# Reshaping a nanobody against a DUF4387 protein

The starting design was a 124-residue nanobody (VHH), modelled with all three CDR loops against the strands and an adjoining loop of a DUF4387 domain-containing protein from Pseudomonadota. Nothing was measured: the structures were predicted, and each outcome came from comparing how their interfaces scored.

Target: MTKLGDVVERIRSKNAGPFWITVDIFCGDLEVFNLVRNTVTIPLVLQLTKVPIEALKRFELEDLMVVKFSFHRQEIQGSRGDRDMHGAQIANLFLELNIKVLV

Starting nanobody: QVQLVESGGGLVQAGGSLRLSCAASERLSSFLDMGWFRQAPGKEREFVAAISILFGPTDYADSVKGRFTISRDNNKNTISLQMNSLKPEDTAVYYCAARSAADEGDLDLEFKHWGQGTQVTVSS

Here is the predicted structure of the unmutated complex.
Amino acid sequence: MTKLGDVVERIRSKNAGPFWITVDIFCGDLEVFNLVRNTVTIPLVLQLTKVPIEALKRFELEDLMVVKFSFHRQEIQGSRGDRDMHGAQIANLFLELNIKVLV
Amino acid sequence: QVQLVESGGGLVQAGGSLRLSCAASERLSSFLDMGWFRQAPGKEREFVAAISILFGPTDYADSVKGRFTISRDNNKNTISLQMNSLKPEDTAVYYCAARSAADEGDLDLEFKHWGQGTQVTVSS
Repeated sequence: MTKLGDVVERIRSKNAGPFWITVDIFCGDLEVFNLVRNTVTIPLVLQLTKVPIEALKRFELEDLMVVKFSFHRQEIQGSRGDRDMHGAQIANLFLELNIKVLV
Repeated sequence: QVQLVESGGGLVQAGGSLRLSCAASERLSSFLDMGWFRQAPGKEREFVAAISILFGPTDYADSVKGRFTISRDNNKNTISLQMNSLKPEDTAVYYCAARSAADEGDLDLEFKHWGQGTQVTVSS
């Protein structure tokens, strides 16, 4: 078992308007991209984040080697800083996620 | 192709009210968020209000809280902006904007669909 953050190039979170937070997994190359797309699945992320399924979207950006997750905020906070801090907490969950590297 | 068409702009005296509407060419359920932005001459475009189509929460810029109300009508595929207690500072072109659930994801997190805008002018 390997930590996702040790396999991928970078993990980033951003606000997407006032209601959504995105997490971009920059895989760096096609081999890592295929590993991530096959191992970091919606069921795994639902278990990781405890959000309801309707609050989660998943995208595969093959041209960019990015796997992207979008989360609808479950609590609307009043400041941009509060929203940025919540996104960083989600990104840290992804960094520490254990995945199985198959050969 | 998604089309957004604003209506309801015009000239109004300070303290007055105006209601903007935005008609979408698709069912609202095909969008994630919809909202209103405005741009005054010589200024950057700024956020005014947004609504989460999936879940219903709304958000407002501080400058319009308590005066403006965003709403939706799923049957008519419209969102609206009720603007009360208008001030000369509210003078701008108002744009309807949307983020679609059907768009392929990309790294840009901005609203992808925009109307042509409607002029609101508030005289003193």

Numbering runs sequentially along each chain rather than by an antibody scheme. The binder's Leu32 and Asp33 in CDR1, with much of CDR2, gathered around the target's Pro18, Phe19 and Trp20. In CDR3, Leu107 lay in a largely hydrophobic target patch that included Phe26, Leu61 and Leu64. Each trial mutated the best nanobody so far, called the parent sequence.

## Trial 1: Ala50Thr, Phe55Tyr, Arg99Asn

Ala50Thr, Phe55Tyr and Arg99Asn were together disfavored by the calculation. Ala50 had rested on target Pro18 and Phe19, Phe55 on target Glu54, Ala55 and His72, and Arg99 on target Ala16. New hydroxyl groups may have been costly to bury, but the variant could not be placed reliably enough to tell.

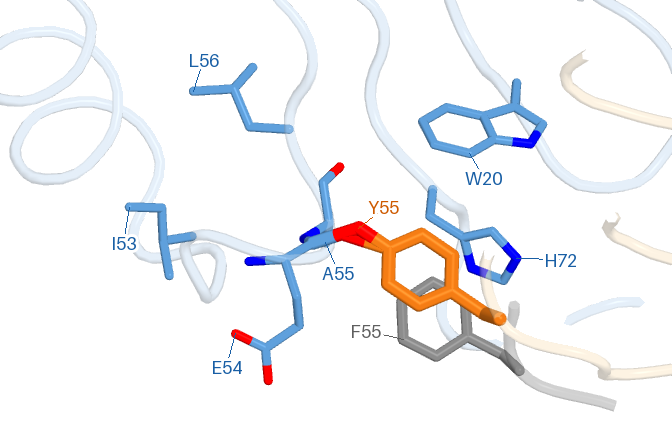
Phe55Tyr, with the old side chain gray, the new one orange and target residues including Glu54, Ala55 and His72 blue. These views use one predicted model apiece and draw its polar contacts as dashes; the text goes by what most predictions agree on, which may be fewer bonds.

## Trial 2: Asp59Ser, Ala101Gln, Glu104Ala

Predicted affinity rose with Asp59Ser, Ala101Gln and Glu104Ala, and this variant became the parent sequence. Glu104 had lacked a stable partner, whereas Ala104 settled on target Phe59 and made a backbone hydrogen bond to target Ser70. Ser59 stayed against target Pro18 and Phe19, and Gln101 only grazed target Lys57.

Leu107 also gained a backbone hydrogen bond to target Lys68 and Asp108 a salt bridge to target Lys14, although Asp33 lost its hydrogen bond to target Trp20. CDR3 seemed better seated, but no single mutation could be credited.

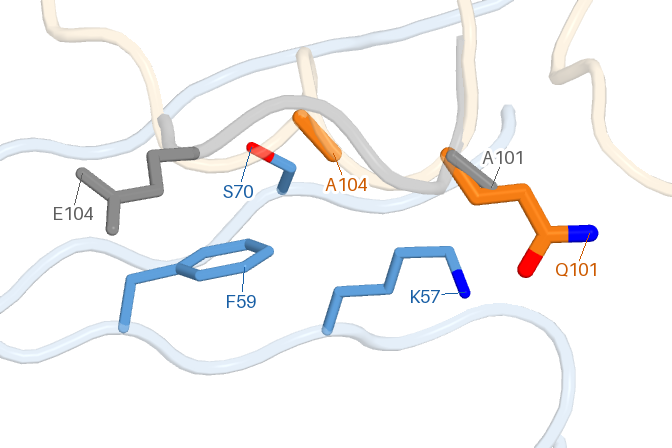
Glu104Ala and Ala101Gln near target Lys57, Phe59 and Ser70, with the old binder laid onto the new pose.

## Trial 3: Asp33Ser, Arg99Lys

The Asp33Ser and Arg99Lys variant was expected to be a much weaker binder. Asp33 had touched target Phe19, while Arg99 had hydrogen-bonded to the backbone of target Ala16. Lysine preserves arginine's charge, so keeping that charge was apparently not enough. The binding pose was uncertain, leaving the cause open.

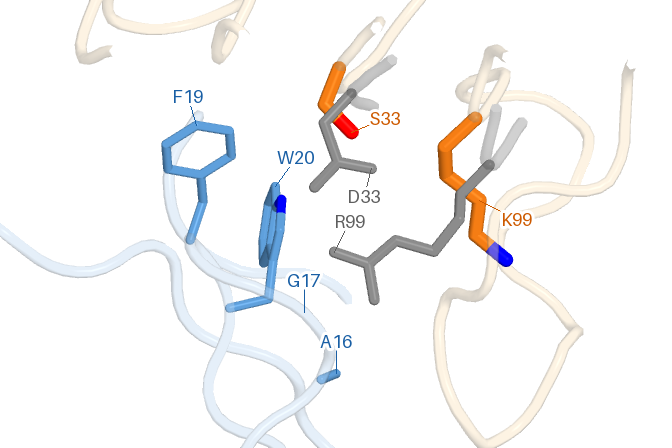
Arg99Lys and Asp33Ser beside target Ala16, Gly17, Phe19 and Trp20.

## Trial 4: Ser59Gly, Leu107Glu

With Ser59Gly and Leu107Glu, predicted affinity fell sharply. Glu107 formed a salt bridge to target Arg12 but gave up leucine's contacts with target Phe26, Leu61, Leu64 and Lys68. Gly59, lacking a side chain, merely brushed target Phe19, and Ala104 came away from target Phe59 and Ser70. The charge pair was probably poor compensation for the lost hydrophobic packing.

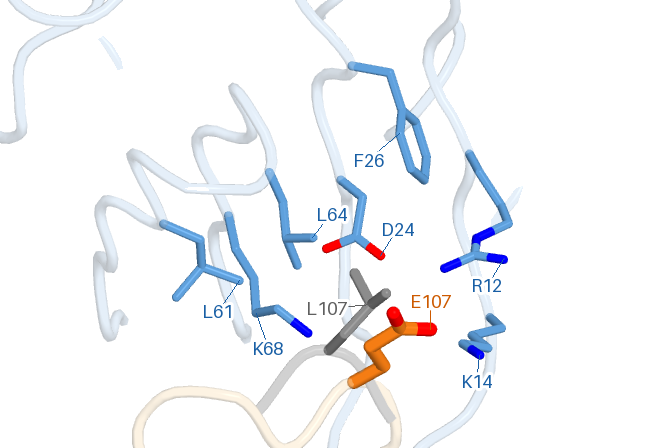
Leu107Glu among target Arg12, Phe26, Leu61, Leu64 and Lys68.

## Trial 5: Ile51Arg, Ser52Asn

Ile51Arg with Ser52Asn was predicted to be very harmful. Ile51 had hardly reached the target, but Ser52 had fitted against target Phe19 and His72, hydrogen-bonding to the latter. No dependable pose emerged. Asparagine may have fitted poorly, or arginine may have disturbed a position that usually faces the nanobody's core.

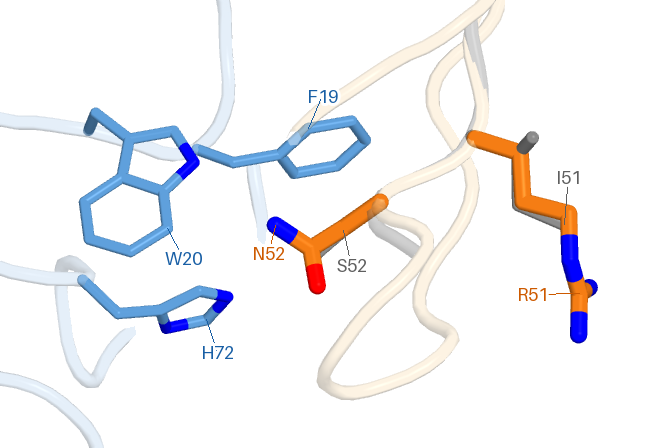
Ser52Asn and Ile51Arg near target Phe19, Trp20 and His72.

## Trial 6: Leu54Ile, Pro57Ser

Leu54Ile and Pro57Ser together outperformed the parent sequence in silico and were carried forward. Isoleucine kept leucine's contact with target Trp20, and Ser57 rested on target Phe19, which proline had only skimmed. Ala50 and Phe111 picked up contacts with target Pro18, and Arg99 added a hydrogen bond to the backbone of target Gly17. Removing proline's backbone constraint may have let CDR2 settle around the target loop, though neither mutation was tried alone.

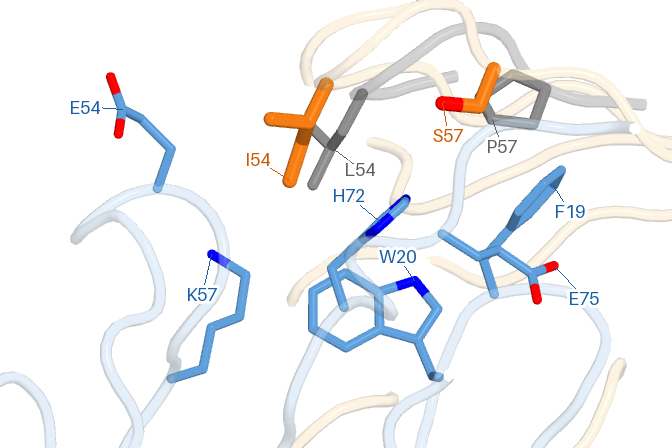
Leu54Ile and Pro57Ser with target Phe19, Trp20 and His72.

## Trial 7: Asp33Arg, Phe55Met, Arg99Leu

Asp33Arg, Phe55Met and Arg99Leu were strongly disfavored by the calculation. They reversed a charge beside target Phe19, took an aromatic ring away from target His72, and removed the side chain that had hydrogen-bonded to target Ala16 and Gly17. Any of these could have mattered, and the modelled complex was too uncertain to separate them.

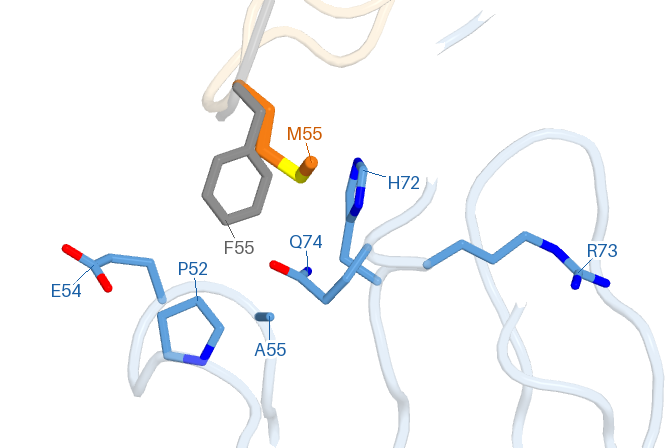
Phe55Met near target Glu54, Ala55 and His72, with the variant laid onto the earlier design's pose.

## Trial 8: Ala50Val, Ser59Asn

Ala50Val plus Ser59Asn underperformed in silico. Both positions still touched target Pro18 and Phe19. Elsewhere, Leu32 left target Lys57, framework Phe47 left target Pro18, and Arg99 lost its bond to target Gly17. The larger side chains may have nudged the target loop away from its other partners.

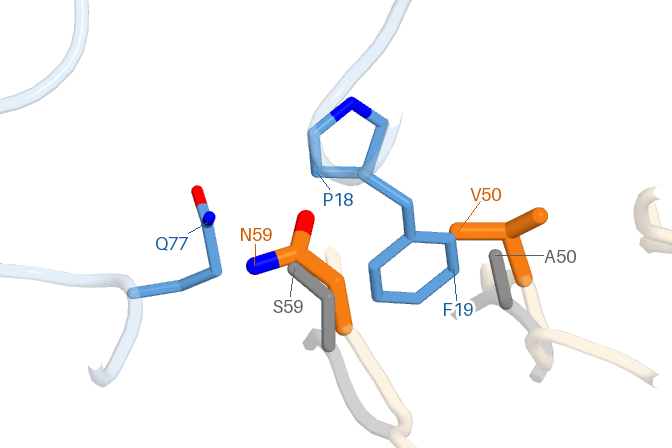
Ser59Asn and Ala50Val beside target Pro18 and Phe19.

## Trial 9: Leu32Lys, Ser57Asn, Arg99His

After Leu32Lys, Ser57Asn and Arg99His, predicted affinity dropped steeply. Leu32 had leaned on target Trp20 and Lys57, but Lys32 scarcely met either, perhaps because the two lysines repelled each other. His99 kept no lasting contact in place of arginine's hydrogen bonds. Asn57 stayed on target Phe19, while the binder's Ser59, Gln101 and Ala104 all lost interactions.

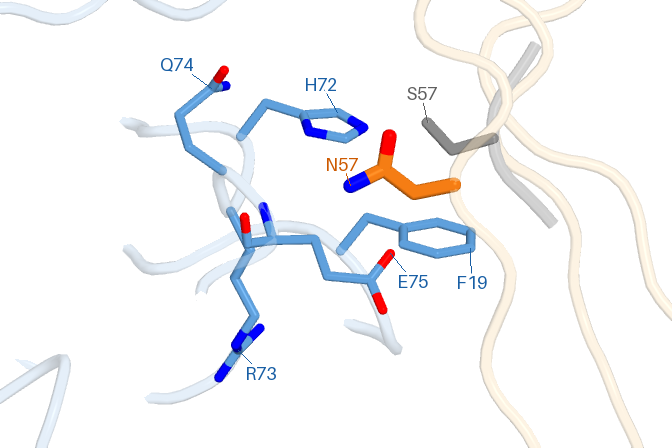
Ser57Asn near target Phe19, His72 and Gln74.

## Trial 10: Ile54Thr, Arg99Asn, Asp106Phe

Ile54Thr, Arg99Asn and Asp106Phe were expected to make a far weaker binder. The smaller, more polar Thr54 left target Trp20, and Asn99 seemed too short to reach target Ala16 and Gly17. Phe106 retained the bond to target Lys68, which used the binder's backbone. Asp33 regained its hydrogen bond to target Trp20, but Phe47 and Ala50 both slipped off target Pro18.

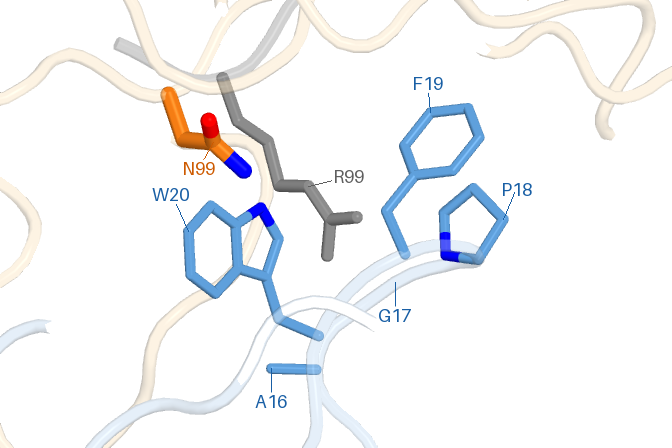
Arg99Asn beside the target stretch from Ala16 to Trp20.

## Trial 11: Ser52Ile, Leu107Trp, Leu109Tyr

The combination of Ser52Ile, Leu107Trp and Leu109Tyr underperformed badly in silico. Isoleucine lacks the hydroxyl that Ser52 had offered target His72. Leu107 had sat against target Leu64, and Leu109 against target Ala16, Trp20 and Thr22. Bulky rings might have crowded these sites, but without a trustworthy pose that remained a guess.

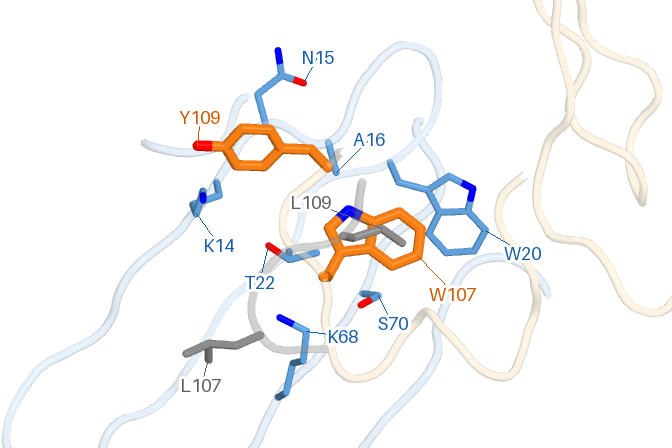
Leu107Trp and Leu109Tyr near target Lys14, Trp20, Thr22 and Lys68, with the variant laid onto the earlier design's pose.

## Trial 12: Ile53Phe, Arg99Met

Ile53Phe and Arg99Met were jointly predicted to be helpful, and both entered the parent sequence. Position 53 had no steady partner before or after. Met99 traded arginine's hydrogen bonds for packing against target Ala16, whose methyl group plausibly suited a long, flexible, nonpolar neighbor. Asp33 recovered its bond to target Trp20, while contacts with target Lys57 and Ser70 disappeared. This mix did not fully explain the gain, and Phe53 may have contributed indirectly.

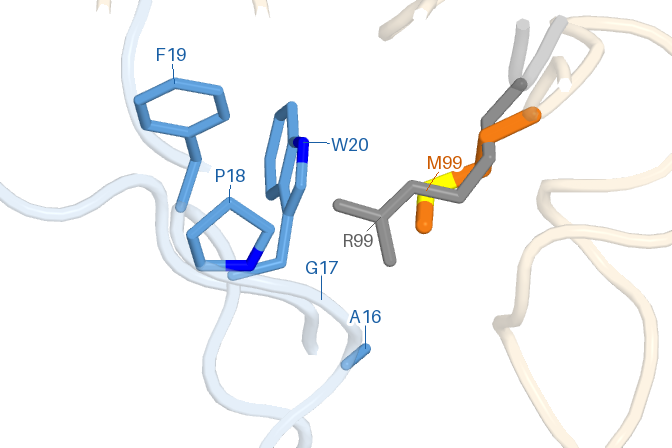
Arg99Met alongside target Ala16, Gly17 and Trp20.

## Trial 13: Phe55Tyr, Leu109Tyr

Phe55Tyr and Leu109Tyr lowered the predicted affinity. Tyr55 held on to target Glu54 and His72 but lost target Ala55, and Tyr109 kept all of leucine's partners. Ala50 also parted from target Pro18. The contact changes were small and only hinted that the added bulk or polarity had disturbed the fit.

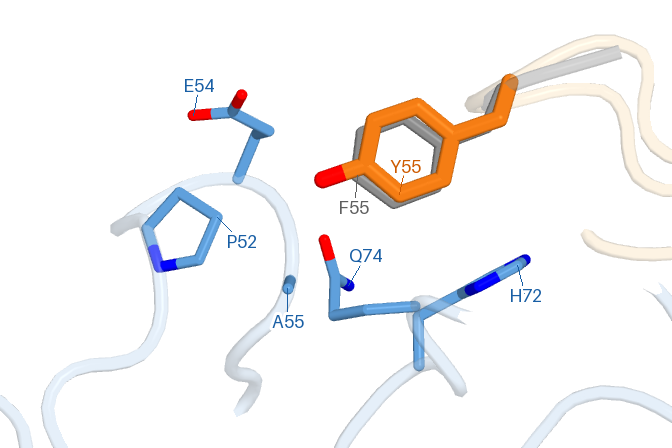
Phe55Tyr beside target Glu54, Ala55 and His72.

## Trial 14: Met99Leu, Leu107His, Asp108Glu

Met99Leu, Leu107His and Asp108Glu were heavily disfavored by the calculation. Leu99 lost methionine's contact with target Ala16. The more polar His107 touched target Phe59, Leu61 and Lys68 but abandoned target Phe26 and Leu64. Despite its unchanged charge, Glu108 did not reproduce aspartate's salt bridges to target Arg12 and Lys14. The binder's Ala104 and Leu109 lost contacts too, suggesting that CDR3 had shifted as a whole.

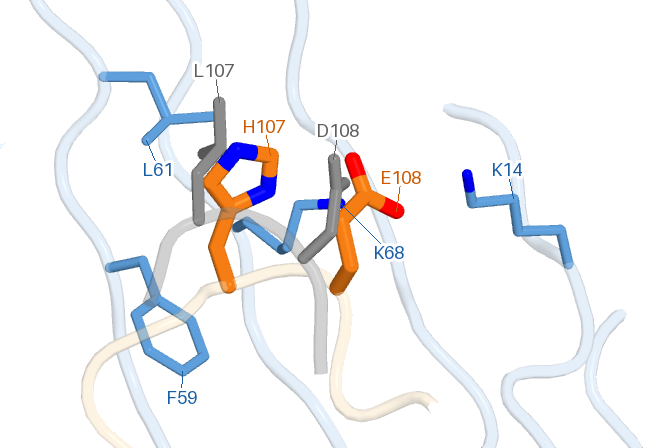
Leu107His and Asp108Glu near target Lys14, Phe59, Leu61 and Lys68, with the old binder laid onto the new pose.

## Trial 15: Ser52Asp, Ile54Thr, Ser59Arg

With Ser52Asp, Ile54Thr and Ser59Arg, the nanobody was expected to bind more weakly. Asp52 and Arg59 preserved the serines' contacts, including the hydrogen bond to target His72. Thr54 only brushed target Trp20, where isoleucine had packed. That lost nonpolar contact was a plausible cause, although the new charges may also have carried a cost.

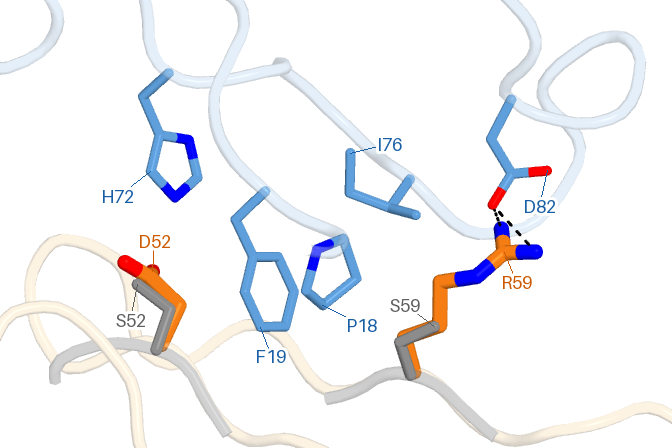
Ser59Arg and Ser52Asp near target Pro18, Phe19 and His72.

## Trial 16: Asp33Phe, Ser59Asn, Asp106Leu

Asp33Phe, Ser59Asn and Asp106Leu were predicted to do considerable harm. Phe33 spread over target Pro18, Phe19 and Trp20 but lacked aspartate's hydrogen bond, while Asn59 added one to the backbone of target Pro18. Position 106 went from marginal contact to none that persisted. Ser52, Ala104 and Leu107 lost packing against target His72, Phe59 and Leu64, respectively, so the local gains may have come at the expense of the wider fit.

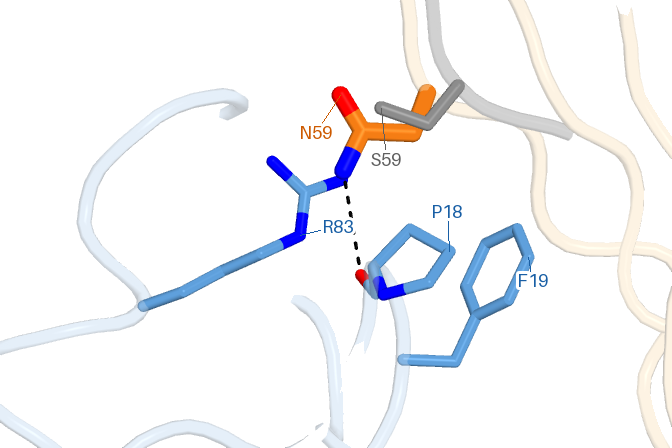
Ser59Asn with target Pro18, Phe19 and Arg83.

## Trial 17: Ser57Ala, Ala104Glu

Ser57Ala and Ala104Glu were together predicted to be harmless but no real improvement, so the parent sequence stayed unchanged. Ala57 sat on target Phe19 as serine had, suggesting that the hydroxyl was dispensable. Glu104 kept target Phe59 and formed a salt bridge to target Lys57, while Leu107 lost its backbone bond to target Lys68. That glutamate could return here cautioned against crediting the gain in trial 2 to Glu104Ala alone.

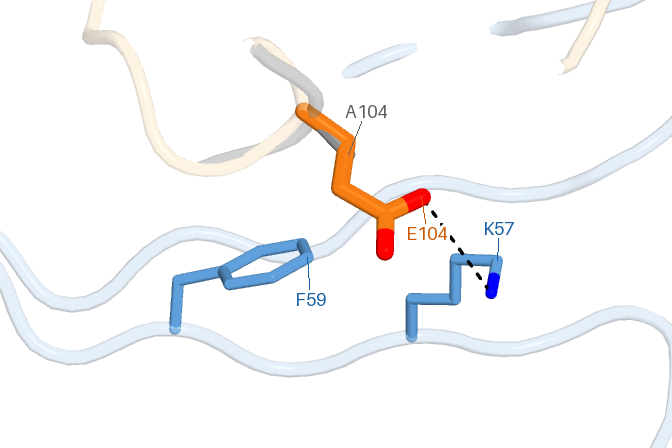
Ala104Glu beside target Lys57 and Phe59.

## The final design

The best design came from trial 12 and was expected to be a far stronger binder than the starting nanobody, with a confidently modelled interface. It carried Ile53Phe, Leu54Ile, Pro57Ser, Asp59Ser, Arg99Met, Ala101Gln and Glu104Ala.

Final nanobody: QVQLVESGGGLVQAGGSLRLSCAASERLSSFLDMGWFRQAPGKEREFVAAISFIFGSTSYADSVKGRFTISRDNNKNTISLQMNSLKPEDTAVYYCAAMSQADAGDLDLEFKHWGQGTQVTVSS

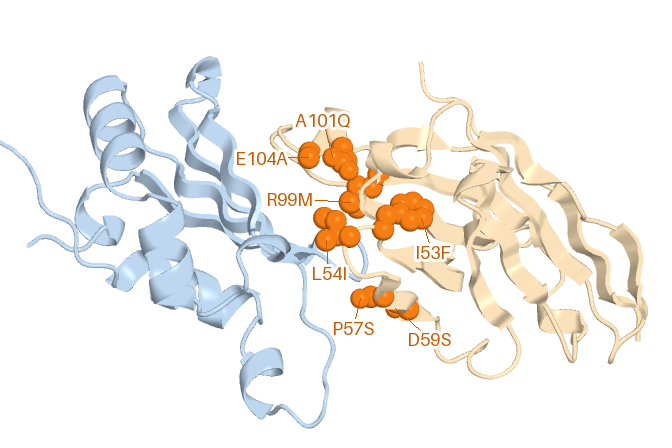
The whole final complex, with the target pale blue, the binder pale orange and side chains that differ from the start as orange spheres.

## What this target wants from a binder

Because mutations always came in groups, the preferences at single positions are inferences. Around target Pro18 and Phe19, the predictions favored small binder residues: Ala50, Ser52, Ser59, and serine or alanine at 57, with Phe47 and Phe111 also covering the proline. Target Trp20 was best served by the binder's nonpolar Leu32 and Ile54 and a hydrogen bond from its Asp33. Target His72 took a hydrogen bond from binder Ser52 and packing from binder Phe55.

In CDR3, the calculations favored Leu107 in the target's hydrophobic patch, Asp108 paired with target Arg12 and Lys14, and Leu109 across target Ala16, Trp20 and Thr22. Binder position 99 did best with methionine or arginine, both able to reach target Ala16, while 104 accepted alanine or glutamate.

The predictions disfavored variants with polar or charged replacements at binder positions 32, 54 or 107, larger residues at 50, 52 or 59, or tyrosine at 55 or 109. A new salt bridge or hydrogen bond did not rescue designs that gave up hydrophobic packing.